# Side-chain swaps in a minibinder against a CopG family protein

The target was a ribbon-helix-helix protein of the CopG family from Sphingomonas.

Target sequence: MYYLAFVYDYPGGFGFVAPDVEGFTAHVETDDFSAAVSEARKVLAAHLTALLDAGGQLPRARSIKDLVAQPDLRPDFEEAITTVMLPALVSSGRTKRVNISLDENTIQLIDQAARERGLTRSAYVAEAAREFV

Starting minibinder: MTLEELKKIAKDHGRRELRHKGLNPDEDYKYIYEIDTVIDEETGEVDLHLTVYDAETGEVLVKLPMKGKVKKPN

The two are predicted to dock like this:
């Protein structure tokens, strides 16, 4: 499930607003748009996780066709420099054991990156996957 | 950026949230904006919380956490 987010251009950065996610915003100080989107994904994930931890439920994601049809959102479509789709990534608090087969050099890169960050292999993989979504 | 610039960005987002709720943010007298900041003086990192109240009832209409970084004079 993905939420549409409006992207606003600010001096030195980007602002993000998702109309279906009440109380979410992100502001990222960078001229690197890909890095800004990556950070906004993390901020949204933290927001949604906190919402679930407080006993709430994930908000409904409206389609882009429904959002374009909303008169209250017309200023956002006109003002935003673009839109992005942000994934609804949350922690379930449950772990499952999985087996995967990877290239040996890829495993070595994963383990090296995990060590550099003080993480287990599993923690690094989970964090890296959330980063890349 | 300055702290005042970051607060203006937060207000922009607050006004968008009001409009997304079907309210008119241009009717400024209807709202009270409250901005709370915590600044890490070592890094310049700011944790900002915007709260928008209904000026008549005191009911909370919008709550927005926001993170930013300010340049400090050293």
């Amino acid at each position: 499930m993905y939420y549409l987010a409006f992207v606003y251009d600010y001096p030195g950065g980007f602002g993000f607003v998702a109309p279906d996610v009440e109380g979410f915003t992100a502001h990222v100080e960078t001229d690197d748009f890909s890095a800004a989107v990556s950070e906004a994904r993390k901020v949204l994930a933290a927001h949604l996780t906190a919402l679930l931890d407080a006993g709430g439920q994930l908000p409904r994601a409206r389609s882009i066709k429904d959002l374009v049809a909303q008169p209250d959102l017309r200023p956002d479509f006109e003002e935003a420099i673009t839109t992005v789709m942000l994934p609804a990534l949350v922690s379930s608090g449950r772990t499952k054991r999985v087996n995967i087969s990877l290239d040996e050099n890829t495993i070595q890169l994963i383990d090296q990156a995990a060590r550099e960050r003080g993480l287990t292999r599993s923690a690094y993989v989970a964090e890296a996957a959330r980063e890349f979504v | 950026m300055t702290l005042e610039e970051l607060k203006k960005i937060a207000k922009d987002h607050g006004r968008r949230e009001l409009r997304h709720k079907g309210l008119n943010p241009d009717e400024d007298y209807k709202y009270i904006y409250e901005i709370d900041t915590v600044i890490d003086e070592e890094t310049g990192e700011v944790d900002l919380h915007l709260t928008v109240y209904d000026a008549e009832t005191g009911e909370v209409l919008v709550k927005l956490p926001m993170k930013g970084k300010v340049k400090k004079p050293n």

Nothing was measured in the lab: every structure and every outcome below came from computational prediction.

## The first helix and the third strand

The first mutant combined R16I, K21H and L64T, and it was a poorer predicted binder than the starting design, which remained the baseline. On the binder's first helix, Arg16 had lain against target Tyr8, hydrogen-bonded to Tyr10 and formed a salt bridge with Glu79, while Lys21 had paired with target Glu22. Leu64, on the third strand, had covered target Gly23 and Thr25. The mutant could not be placed reliably. Losing the charge pairs was a plausible cause, though no swap could be blamed individually.

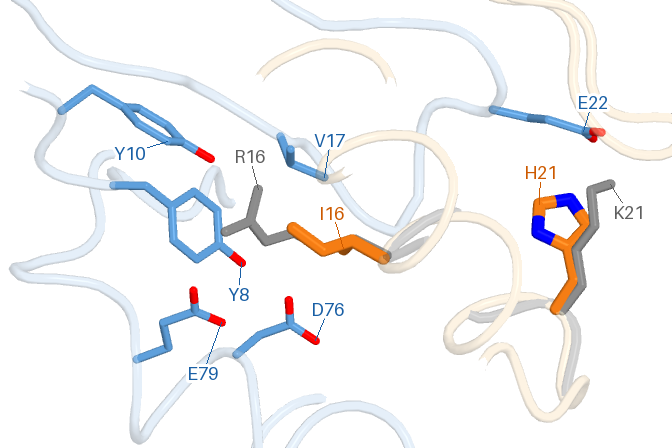
R16I and K21H laid onto the earlier design's pose, with old side chains in gray, new ones in orange and target residues, including Tyr8, Tyr10, Glu22 and Glu79, in blue. Dashes in these pictures mark polar contacts in a single prediction; the text counts only contacts that most of the models share.

L64M left predicted affinity about where it was and was not kept. Methionine covered target Gly23 and Thr25 as leucine had, so either nonpolar chain seemed adequate there. Binder His13 also lost its hydrogen bond to target Thr25, at no evident cost.

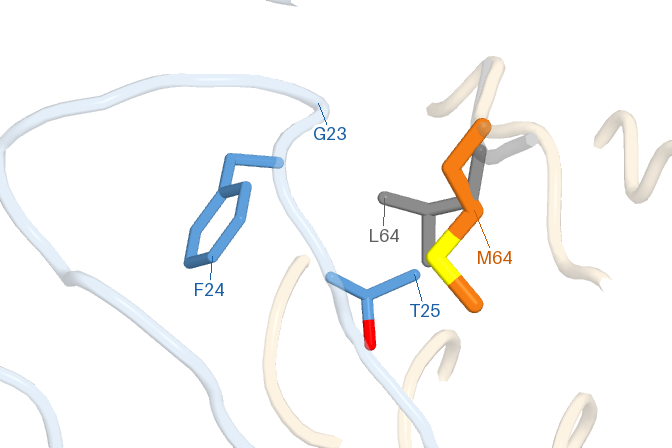
L64M beside target Gly23, Phe24 and Thr25.

Together, H13M, P65L and M66H were predicted to stabilize the complex, and this mutant became the baseline. On the helix, His13 had contacted target Gly15, Val17 and Thr25; Met13 gave up Val17 and the hydrogen bond to Thr25 but reached Tyr10. On the strand, position 65 stayed at the margin, and His66 kept target His27 while losing Thr25. Elsewhere, binder Met1 and Ile9 picked up target Pro11, and binder Asp12 settled against target Tyr10, although binder Arg19 and Leu64 lost some contact. A nonpolar residue at 13 may have suited the nearby aromatic ring, but this mutant could not separate the swaps.

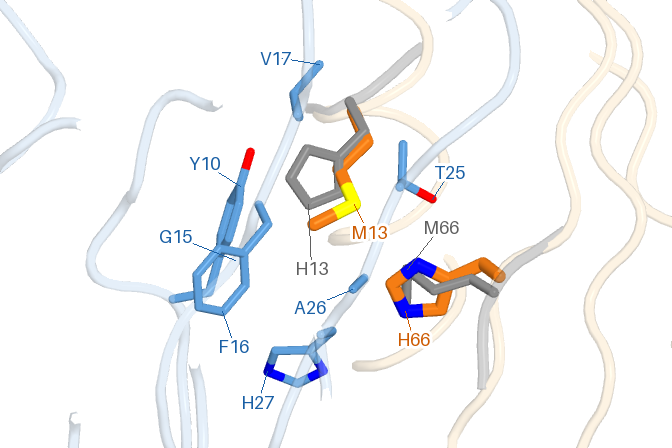
H13M and M66H with target Tyr10, Gly15, Val17, Thr25 and His27.

## Along the helix face

Predicted affinity rose with H20M, which was carried forward. Binder His20 had sat among target Phe6, Val17, Pro19 and Leu73, hydrogen-bonding to Asp76. Methionine kept those neighbours and simply rested against Asp76. In so hydrophobic a pocket, a flexible nonpolar chain was probably worth more than the hydrogen bond.

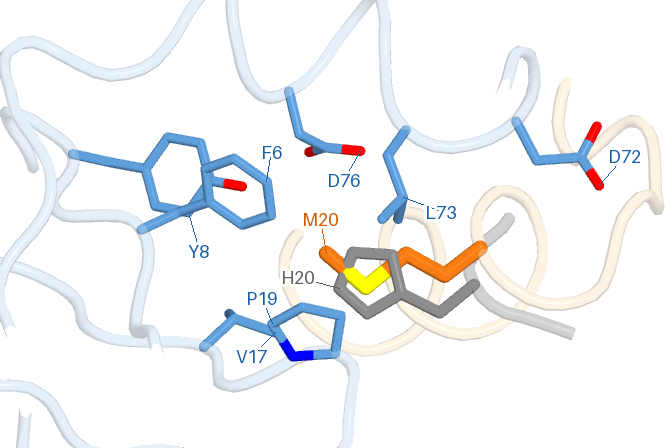
H20M among target Phe6, Val17, Pro19, Leu73 and Asp76.

The pair I9T and L65Y was predicted to diminish binding sharply and was dropped. Binder Ile9 had spanned target Tyr10, Pro11 and His27, and the smaller, more polar threonine no longer reached Pro11. Binder Tyr65 lacked the backbone hydrogen bond to target Thr25 that Leu65 made in this baseline. Either loss could have mattered, and new contacts elsewhere, including a backbone hydrogen bond from binder Lys69 to target Glu29, did not compensate.

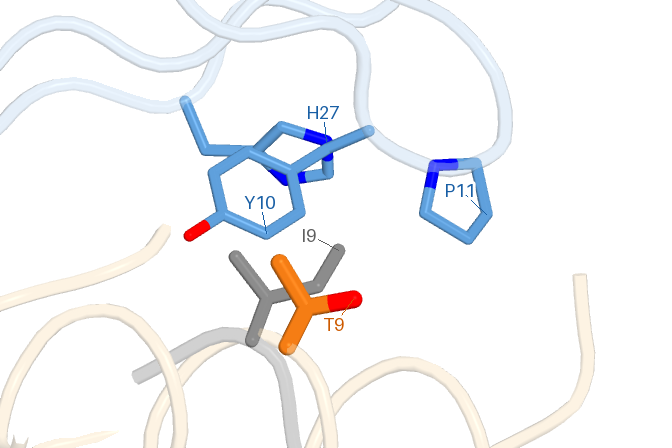
I9T next to target Tyr10, Pro11 and His27.

Restoring histidine with M13H gave a much poorer predicted binder, so Met13 stayed. Histidine recovered target Val17 and the hydrogen bond to Thr25, while binder Ile9 slipped off target Pro11. These contacts hardly explained so large a fall. One possibility was that burying a polar ring cost more than its hydrogen bond repaid.

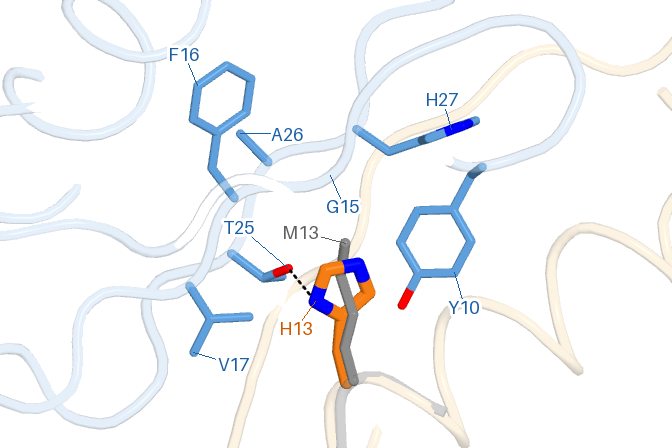
M13H with target Tyr10, Gly15, Val17 and Thr25.

## The target's acidic helix and the binder's strand

R16E with L61F was predicted to destabilize the complex severely, and neither swap was kept. In the baseline, binder Arg16 formed salt bridges with target Asp76 and Glu79 besides engaging Tyr8 and Tyr10, whereas binder Leu61 only grazed target Glu22. No dependable arrangement emerged for the mutant. Repulsion between the new glutamate and the target's carboxylates was the natural suspect, though R16E was not tested alone.

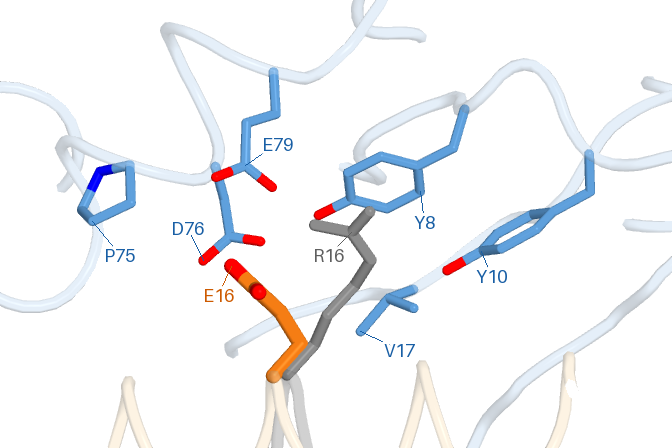
R16E laid onto the earlier design's pose, near target Tyr8, Tyr10, Asp76 and Glu79.

With R19K and L64V, predicted affinity fell steeply, and the baseline stood. Binder Arg19 had lain against target Pro75 and paired with Asp76 and Glu79, but lysine held no lasting contact. The shorter Val64 kept target Thr25 and lost Gly23. Arginine's broad guanidinium group may bridge neighbouring carboxylates better than a lysine amine can, although the valine could have shared the blame.

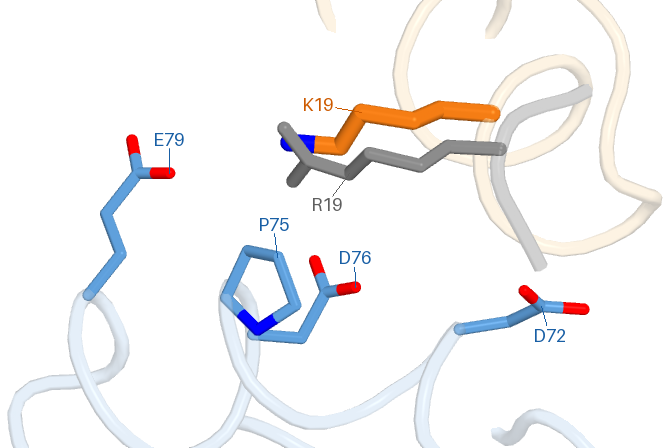
R19K facing target Asp72, Pro75, Asp76 and Glu79.

R19N on its own was predicted to diminish binding and was set aside. Asparagine hydrogen-bonded to target Asp76 and the backbone of Asp72, but the salt bridges and the contact with Pro75 were gone. Neutral hydrogen bonds appeared to be an incomplete substitute for arginine on this acidic surface.

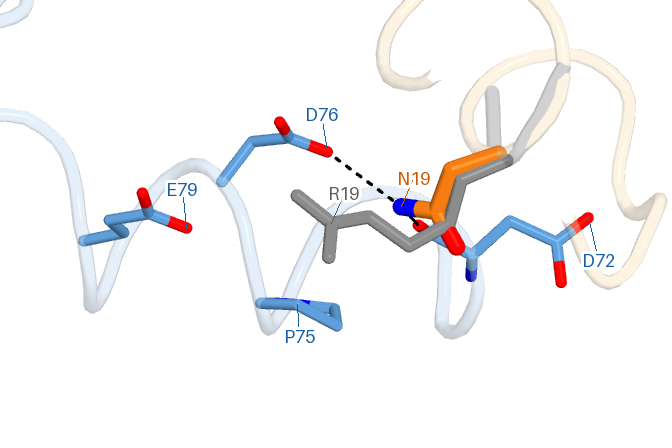
R19N with target Asp72, Pro75, Asp76 and Glu79.

L65E made no appreciable difference to predicted binding, so leucine was retained. Both residues hydrogen-bonded to target Thr25 through the binder's backbone. That interaction needs no particular side chain, which probably explained why even a new charge was tolerated.

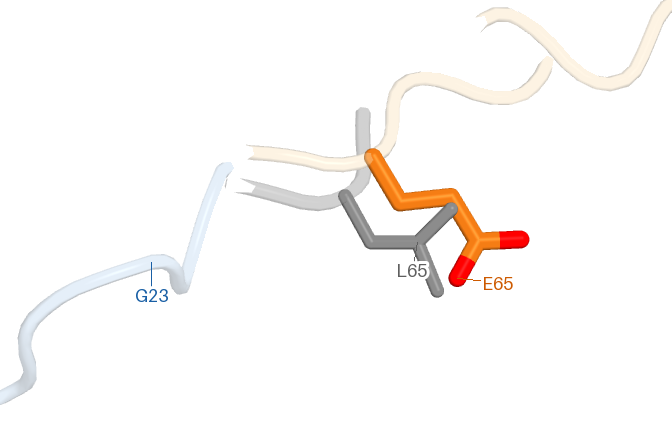
L65E near target Gly23.

The mutant carrying R19Y and L65T was a far poorer predicted binder and went no further. Its position on the target was too uncertain to read contacts from. Tyrosine could not have reproduced the salt bridges from binder Arg19 to target Asp76 and Glu79. Given the tolerance just seen at 65, that seemed the likelier cause, without clearing the threonine.

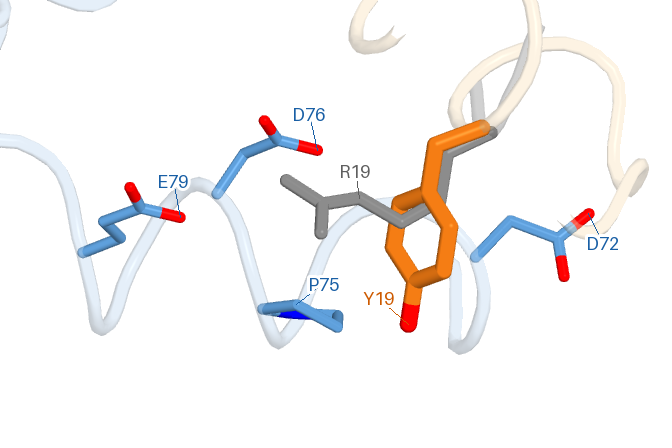
R19Y alongside target Asp72, Pro75, Asp76 and Glu79.

## The middle of the helix and the target's loops

Predicted affinity fell with E17D, and the baseline kept its glutamate. Binder Glu17 had only brushed target Val17 and the loop from Glu22 to Thr25, and aspartate retained just a glancing contact with Gly23. The charge was unchanged, so shorter reach or aspartate's weaker preference for helices may have been responsible.

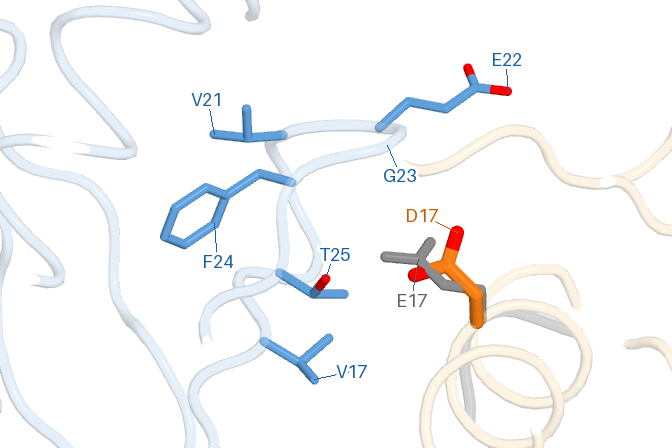
E17D beside target Val17 and the loop from Val21 to Thr25.

D12L, K21Y and L65T together were predicted to destabilize the complex greatly and were discarded. Binder Asp12 had leaned on and hydrogen-bonded to target Tyr10, Lys21 had paired with target Glu22, and the backbone of Leu65 had bonded to target Thr25. Leucine at 12 could not supply that side-chain hydrogen bond, nor tyrosine at 21 the charge. With no trustworthy model of the bound mutant, the share of each swap stayed unknown.

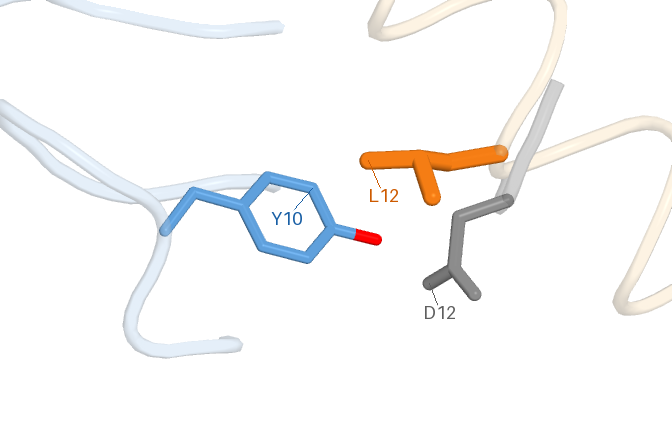
D12L next to target Tyr10.

Combining E17D with K63R produced a much poorer predicted binder, leaving the baseline unchanged. Binder Lys63, on the third strand, had merely skimmed target Gly23, and Glu17 had also made only light contact. The mutant found no convincing placement. E17D had already been unfavourable alone, but such faint contacts did not explain the larger fall.

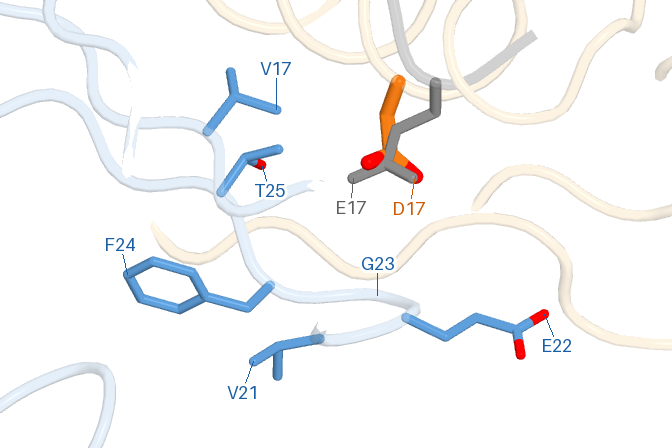
E17D with target Val17, Glu22, Gly23, Phe24 and Thr25.

M13K was predicted to diminish binding drastically and was not adopted. Binder Met13 had nestled against target Tyr10, Gly15 and Thr25, whereas the lysine mutant could not be positioned with any certainty. The two side chains are both long and flexible, so the likely problem was burying a charge without a partner.

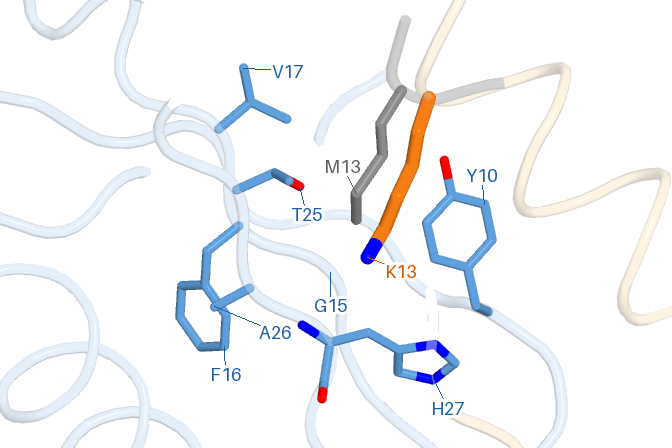
M13K among target Tyr10, Gly15, Val17 and Thr25.

M13I was predicted to boost binding and gave the next baseline. Isoleucine kept target Tyr10 and Thr25 and lost Gly15, so added contact was not the explanation. A stiffer, branched hydrophobe may have paid less to be fixed in place. Across the swaps at 13, nonpolar residues fared better than histidine or lysine.

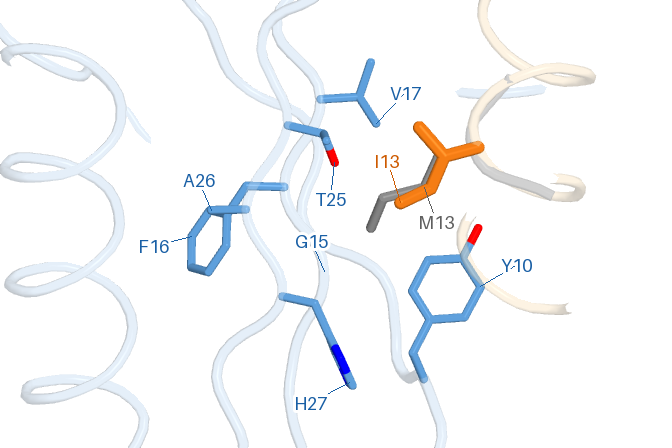
M13I with target Tyr10, Gly15, Val17 and Thr25.

E17Y with L65I made a better predicted binder, and both swaps were kept. In the Ile13 baseline, binder Glu17 had hydrogen-bonded to the backbone of target Gly23. Tyrosine instead laid its ring against target Val17 and Phe24 and hydrogen-bonded to the backbone of Ala18, Val21 and Phe24. Binder Ile65 remained as peripheral as leucine had been. The tyrosine, offering a nonpolar surface and a polar tip, was the more plausible contributor, though it was never tested alone.

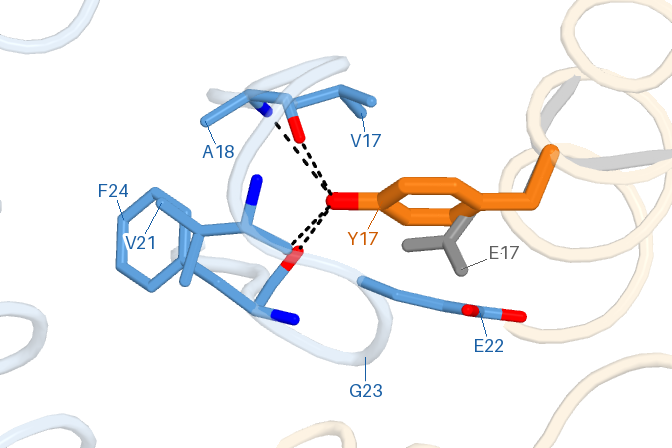
E17Y beside target Val17, Ala18, Val21, Gly23 and Phe24.

## The flanks of the interface

The reversion H66M was predicted to stabilize the complex and joined the baseline. Binder His66 had touched only target His27. Methionine covered both Thr25 and His27, and binder Ile9 regained contact with target His27 too. The flexible nonpolar chain apparently fitted this surface better, suggesting that the earlier triple mutant had improved despite M66H.

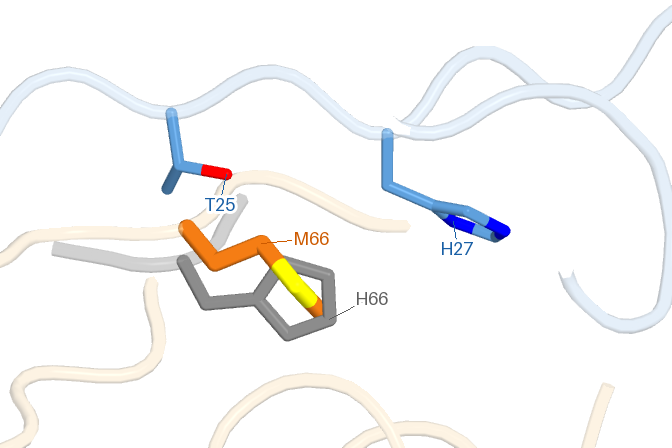
H66M with target Thr25 and His27.

When D12G was paired with R19K, predicted affinity fell a long way, and neither was retained. Binder Gly12 lost the aspartate's hold on target Tyr10, and glycine may also have loosened the helix. Binder Lys19 only grazed target Asp72, giving up Pro75, Asp76 and Glu79. A new contact between binder Tyr17 and target Glu22 did not offset these losses. Lysine had again failed to reproduce arginine's contacts, but its cost could not be separated from the glycine's.

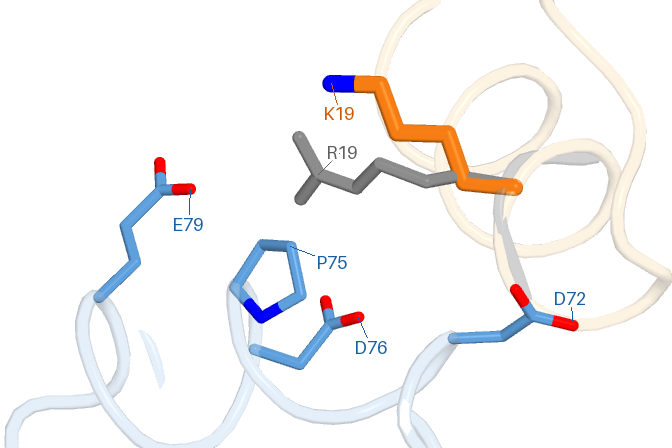
R19K near target Asp72, Pro75, Asp76 and Glu79.

## The whole interface

The best design overall was the baseline reached with H66M. It differed from the start by H13I, E17Y, H20M and P65I, and it was a far better predicted binder, with a confidently modelled interface.

Final sequence: MTLEELKKIAKDIGRRYLRMKGLNPDEDYKYIYEIDTVIDEETGEVDLHLTVYDAETGEVLVKLIMKGKVKKPN

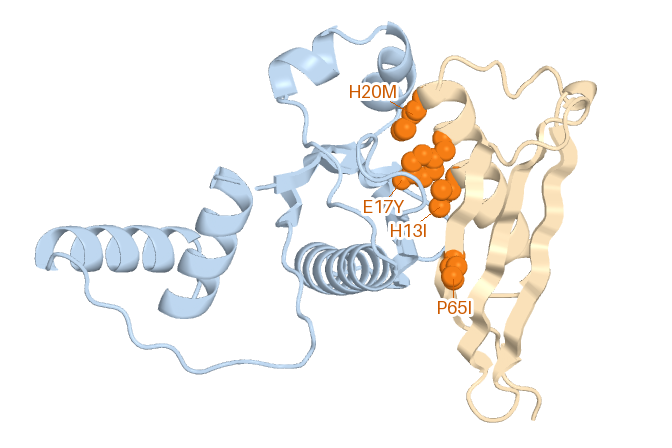
The whole final complex, with the target in pale blue, the binder in pale orange and the side chains that differ from the start as orange spheres.

The predictions favoured a binder helix with a nonpolar centre. Position 13 did best as isoleucine, against target Tyr10, Val17 and Thr25, and position 20 as methionine, in the pocket of target Phe6, Val17, Pro19 and Leu73. Between them, the best design had a tyrosine at 17 that reached the backbone of the target's loop.

Around that centre, the favoured designs kept arginines at 16 and 19 for target Asp76 and Glu79, Lys21 for target Glu22, and Asp12 for target Tyr10, although among these only position 19 was changed alone. Nonpolar binder residues Met1, Ile9 and Met66 covered the area around target His27. Leucine or methionine served at 64, and the side chain at 65 seemed to matter little.

The predictions argued against histidine or lysine at 13, histidine at 20 or 66, aspartate at 17 and asparagine at 19. Less directly, they disfavoured smaller residues at 9 and 64 and any replacement of the charged residues around the centre, even lysine for arginine at 19.